Biochemist: The target is a DUF7674 domain-containing protein from the Terrabacteria group.

Target sequence: MDWQEGDDTGSHTVYGDVFVPYLIDCVKQDRRSELSKAFGYIETMLRSGDAYAEEVMFFSVLESIAFTLSSKEGLCDMLGERSKEFLKEFL

Starting minibinder: SRLYKKHAKELIAKANEVLDLIDKGASKKEIFAKYLEVRALAKSHIKQFEREIARTKDPAEKEQLYKDAIAFMRLARSLFIEIVKRAR

Structure prediction before any mutation:
Amino acid sequence: MDWQEGDDTGSHTVYGDVFVPYLIDCVKQDRRSELSKAFGYIETMLRSGDAYAEEVMFFSVLESIAFTLSSKEGLCDMLGERSKEFLKEFL
Amino acid sequence: SRLYKKHAKELIAKANEVLDLIDKGASKKEIFAKYLEVRALAKSHIKQFEREIARTKDPAEKEQLYKDAIAFMRLARSLFIEIVKRAR
């Protein structure tokens, strides 16, 4: 059985258990190419028009990594426009 | 739905604890620590929505649970924005 409970794109649980730890490790290791690709994916999902997917990206991903991103110079600048608009309310 | 109402009530109550700390002039450190508890509670509630969605077989009930989860995340977002603005 797949221990992940989400579908392929929109699960709060899957993003929180898999994607967020991956992103945090990329920040700690300064893997900027990987981060750029991941931030592009996040921006694509925020522009998808799927309300559940959009809210999950806000709360499961962006909100979870906001403090970590703000602790490193220049990383927030790499975010897409929708991602930056969201984080502005919290930083 | 009953799950939405339960989660919303709990989150609002927890958020009000933060607003009360702000009104009392509590330290920024104390306010932020309590705010993180509110955020953790909201994330736990979203996981509970997803567990219930996974257990639900009836498509109409499942669709309503998705709508309730979206409404809950939007409520949580508005509460968090209010806290951040008042804490500034």
């Amino acid at each position: 059985m797949d221990w992940q409970e989400g579908d392929d794109t929109g699960s709060h649980t899957v993003y929180g258990d898999v994607f967020v730890p991956y992103l945090i490790d990329c920040v700690k290791q300064d893997r900027r190419s990987e981060l750029s690709k991941a931030f592009g994916y996040i921006e694509t999902m925020l522009r998808s028009g799927d309300a559940y997917a959009e809210e999950v990206m806000f709360f499961s991903v962006l909100e979870s990594i906001a403090f970590t991103l703000s602790s490193k110079e220049g990383l927030c600048d790499m975010l897409g426009e929708r991602s930056k608009e969201f984080l502005k309310e919290f930083l | 739905s009953r799950l939405y109402k339960k989660h919303a009530k709990e989150l609002i109550a927890k958020a009000n604890e933060v607003l009360d700390l702000i009104d009392k002039g509590a330290s920024k450190k104390e306010i932020f620590a309590k705010y993180l508890e509110v955020r953790a509670l909201a994330k736990s509630h979203i996981k509970q929505f997803e567990r219930e969605i996974a257990r639900t077989k009836d498509p109409a009930e499942k669709e309503q649970l998705y709508k309730d989860a979206i409404a809950f995340m939007r409520l949580a977002r508005s509460l968090f924005i209010e806290i951040v603005k008042r804490a500034r």

Structural biologist: All structures and outcomes here are computed, and none is measured experimentally.

Biochemist: What does I46W+A76I do in the binder?

Structural biologist: It ranks far lower, with no reliable pose. I46 in helix 2 rests against target H12 and F59, and A76 in helix 3 also meets F59. Enlarging both may crowd that ring.

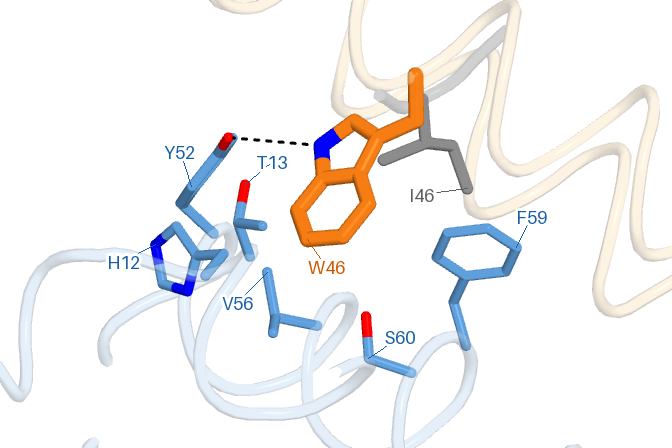
I46W near target H12, Y52 and F59, with the old side chain gray, the new one orange and target residues blue. Each close-up shows one of several predicted models, with close polar atoms joined by dashes; the discussion ignores those that don't recur across predictions.

Biochemist: And E50Q+K85L?

Structural biologist: A large predicted loss, again without a dependable pose. E50 hydrogen-bonds to the target backbone at H12 and T13 and to the T13 and Y52 side chains. Neutral glutamine probably accepts those bonds less well. K85 only grazes target E89, though it could contribute.

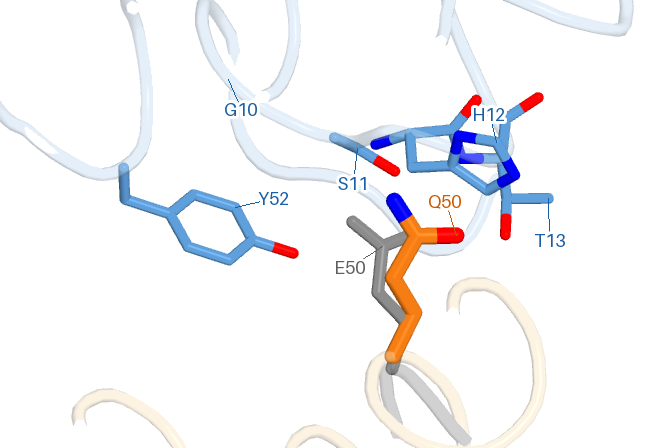
E50Q, overlaid on the baseline pose, beside target H12, T13 and Y52.

Biochemist: How does R39H+K43N+I46A fare?

Structural biologist: It ranks worse. In helix 2, R39 and K43 lose their salt bridges to target E63, and position 43 also gives up hydrogen bonds to H12 and S64. A46 keeps F59 but loses H12. The shorter side chains seem to lack the reach.

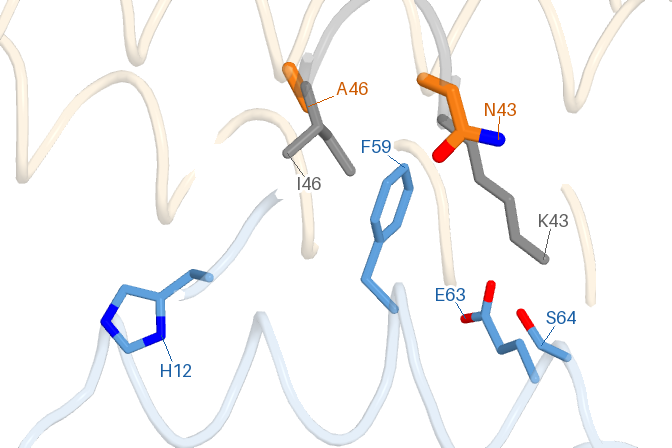
K43N and I46A with target H12, F59, E63 and S64.

Biochemist: What about K43R+Y66R?

Structural biologist: Predicted binding is essentially unchanged, so the baseline stays. R43 holds on to target H12 but drops E63 and S64, suggesting those links are dispensable. In helix 3, R66 lies against target Y52 as the tyrosine does.

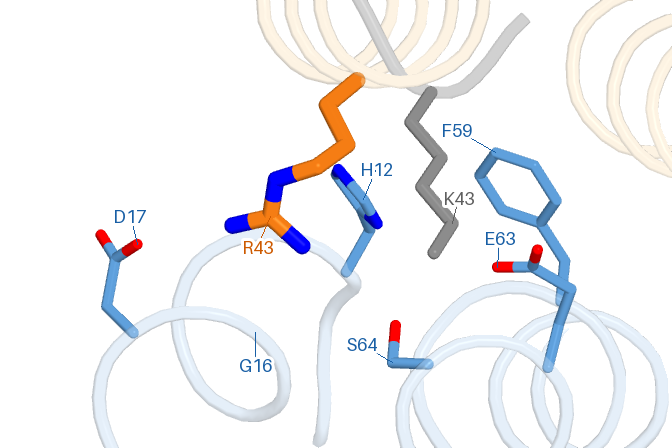
K43R near target H12, E63 and S64.

Biochemist: What happens with A76S+R77M?

Structural biologist: The modelled interface deteriorates sharply, leaving the pose uncertain. R77 in helix 3 forms a salt bridge with target E55 and leans on F58 and F86. Methionine cannot supply that charge, while serine puts a hydroxyl beside hydrophobic F59. Either could matter.

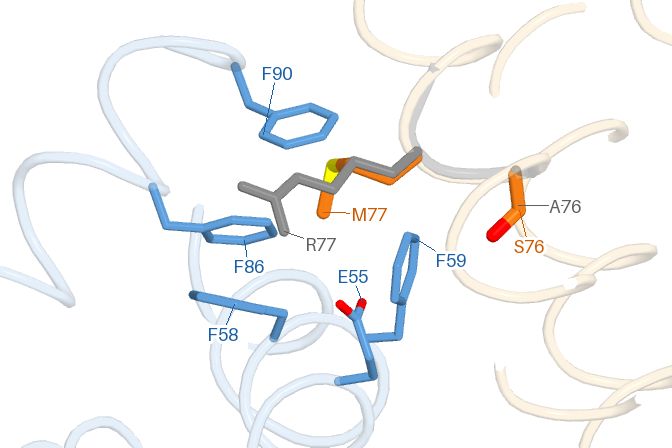
R77M and A76S, overlaid on the baseline pose, with target E55, F58, F59 and F86.

Biochemist: And Y35L+R74K+A76K?

Structural biologist: This mutant ranks lower. K74 still touches target E55 but lacks the arginine's salt bridge. K76 pairs with target E63 while R39 loses it, so the new lysine may merely compete for an existing partner. Position 35 loses a faint contact with target F90.

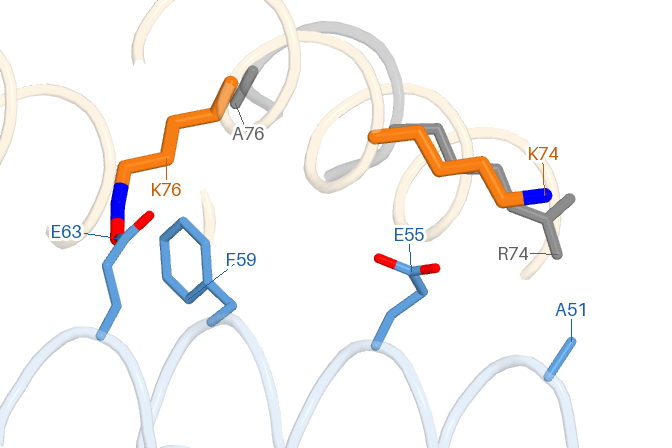
A76K and R74K near target E55, F59 and E63.

Biochemist: What comes of R51H+I70A?

Structural biologist: Predicted binding is reduced. I70 in helix 3 covers target A51 and Y52, whereas alanine hardly reaches the surface, and the salt bridge from R74 to target E55 also disappears. Binder position 51 has no stable contact either way, making I70A the likelier cause.

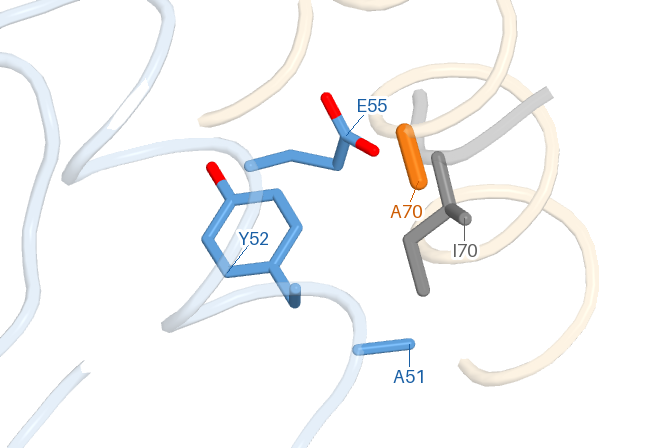
I70A facing target A51, Y52 and E55.

Biochemist: How about Y66L+R77I?

Structural biologist: It ranks much worse and has no trustworthy pose. Y66 gives up the ring that meets target Y52, and isoleucine at 77 cannot pair with target E55. This echoes the R77M mutant, although neither isolates the arginine.

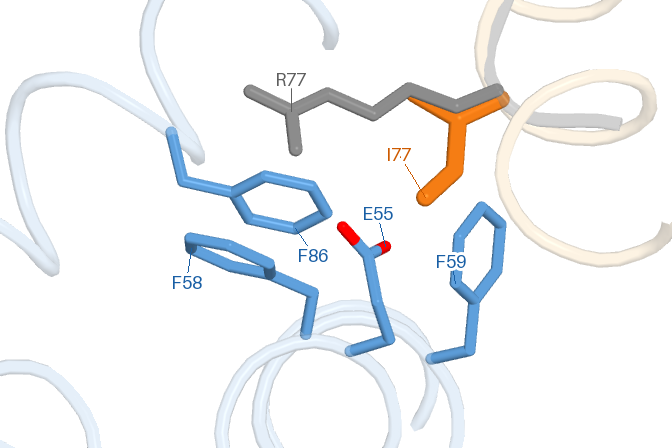
R77I, overlaid on the baseline pose, among target E55, F58 and F86.

Biochemist: What does K43Q+A69I give?

Structural biologist: It ranks about level, and the baseline stands. Q43 trades the lysine's polar bonds for packing against target H12 and F59, while I69 makes fuller contact with target Y52 than alanine does. The two may offset each other, or both may matter little.

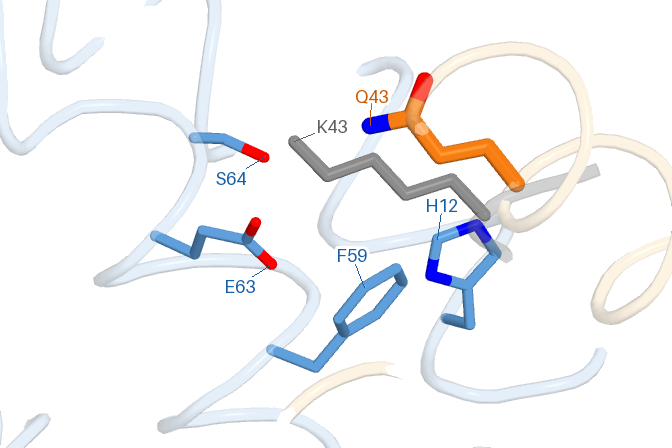
K43Q beside target H12, F59 and E63.

Biochemist: And K29E+I46M?

Structural biologist: A large predicted gain, and this becomes the baseline. M46 keeps target H12 and F59 and also reaches Y52. Its flexible, unbranched chain plausibly fits between those rings better than isoleucine, even though R77 loses target F58 and F80 loses target F59. Position 29 makes no lasting contact, but its charge reversal could contribute.

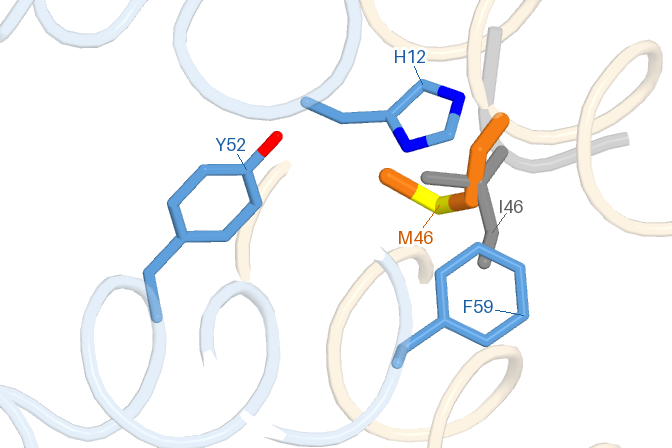
I46M among target H12, Y52 and F59.

Biochemist: What about R39F+R77A+R88K?

Structural biologist: It ranks far lower, with no convincing pose. The mutant removes R39's hydrogen bond to the target backbone at E63, along with R77's salt bridge to target E55 and packing on F86. Those losses probably outweigh the conservative replacement at 88, which only brushes the target's C-terminus.

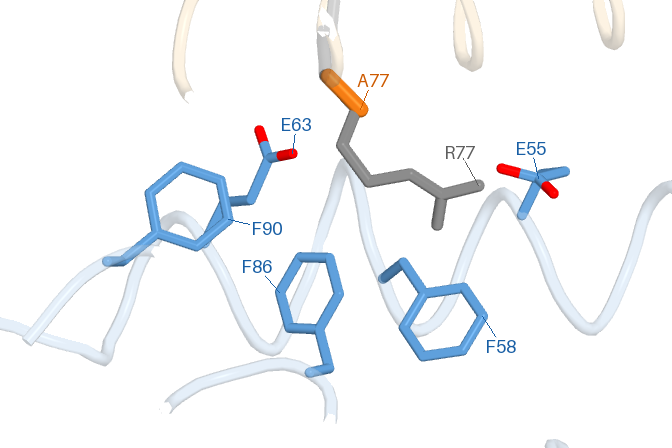
R77A, overlaid on the baseline pose, near target E55 and F86.

Biochemist: How does K43A+R74L do?

Structural biologist: Predicted binding is greatly reduced, and the pose is unreliable. Alanine lacks the length K43 lays across target H12 and F59, and leucine cannot replace R74's salt bridge to target E55. Since the mutants with R43 or Q43 hold level, length may matter more than charge at 43.

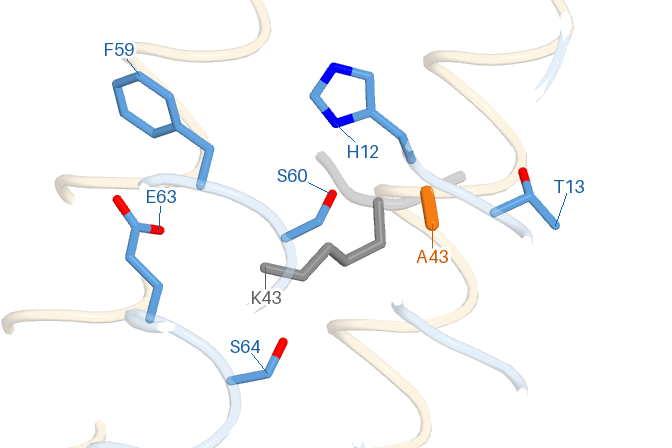
K43A with target H12, F59, E63 and S64.

Biochemist: And K5P+H7A?

Structural biologist: It ranks higher and is the new baseline. Both positions lie in helix 1, without steady target contact before or after. R77 regains target F58 and F80 regains target F59, so a subtle shift of the helices is possible, but the contacts offer no direct explanation.

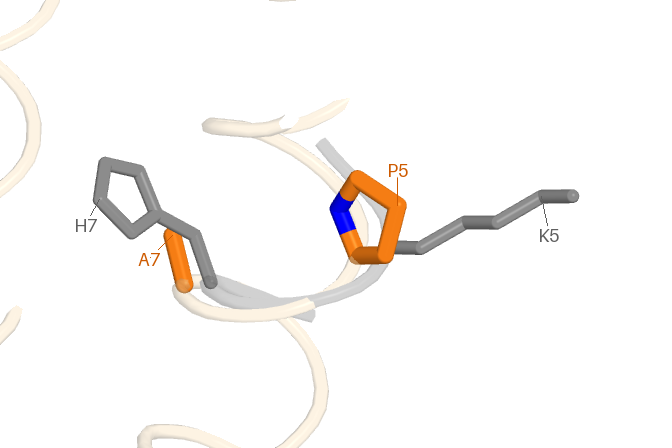
K5P and H7A, with no target residue close enough to draw.

Biochemist: What happens with L79Y+I81K+R86E?

Structural biologist: The modelled interface improves, and all three carry forward. In helix 3, I81 packs against target E89 and F90, whereas K81 keeps F90 and forms a salt bridge with E89. Lysine suits a spot where an acid adjoins a ring. R39 also gains hydrogen bonds to target S64 and the F59 backbone, while K43 loses its E63 bridge. Positions 79 and 86 make no steady contact, yet the credit cannot be divided.

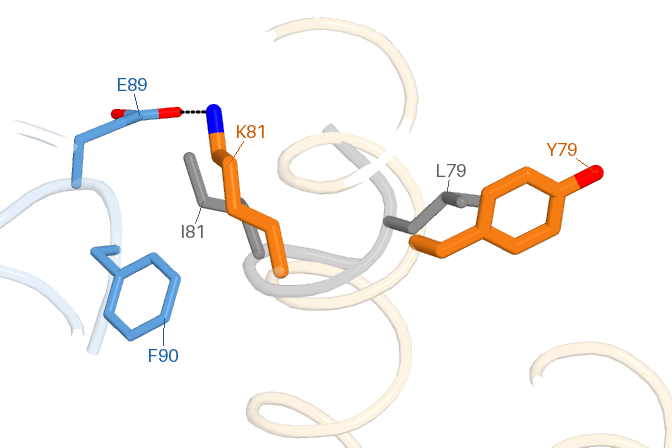
I81K and L79Y, shown with target E89 and F90.

Biochemist: What about Y35H+Y66N?

Structural biologist: It ranks far worse. N66 scarcely reaches target Y52, and H35 loses the tyrosine's light touch on target F67 and F90. F32 also slips off F67, and R39 loses its new hydrogen bonds. Position 66 seems to need a large side chain, though Y35H may share the blame.

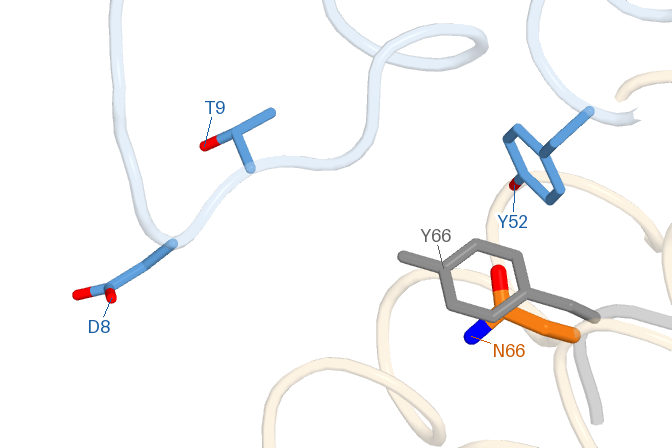
Y66N near target D8, T9 and Y52.

Biochemist: And M46F+I70L+R88S?

Structural biologist: A large predicted loss. F46 keeps target H12 and F59 but exchanges Y52 for T13 and V56, and K43 loses its backbone hydrogen bond to H12. L70 retains the isoleucine's partners, while S88 loses a hydrogen bond to the backbone of target L91. As with tryptophan, a rigid ring at 46 may fit poorly, but it is not isolated here.

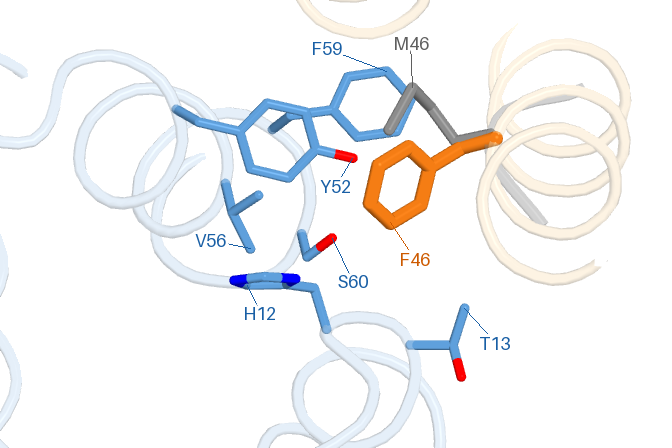
M46F among target H12, T13, Y52, V56 and F59.

Biochemist: Which design ranks best overall?

Structural biologist: The one carrying K5P+H7A+K29E+I46M+L79Y+I81K+R86E. It ranks far above the start, with a confidently predicted interface.

Its sequence: SRLYPKAAKELIAKANEVLDLIDKGASKEEIFAKYLEVRALAKSHMKQFEREIARTKDPAEKEQLYKDAIAFMRLARSYFKEIVKEAR

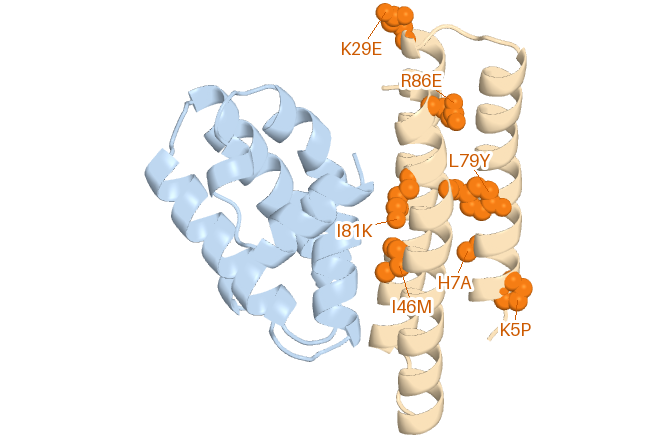
The final complex, with the target pale blue, the binder pale orange and side chains that differ from the start as orange spheres.

Biochemist: So what does this target want from a binder?

Structural biologist: The predictions favor a hydrophobic core on helices 2 and 3, ringed by charges, though every lesson comes from combined replacements. Flexible M46 fits among target H12, Y52 and F59, while Y66, I70 and M73 cover Y52 and its neighbors. F32, F80 and V84 extend the packing to target F67 and F90.

Around that core, they favor arginine at 74 and 77 for target E55, R39 for E63, K47 for D17 and K81 for E89. Position 50 appears to need glutamate for the target backbone from S11 to T13, and 43 a long side chain against H12. They disfavor aromatic rings or alanine at 46, short side chains at 43, 66 and 70, replacing the small A76, and stripping the charge from 39, 50, 74 or 77.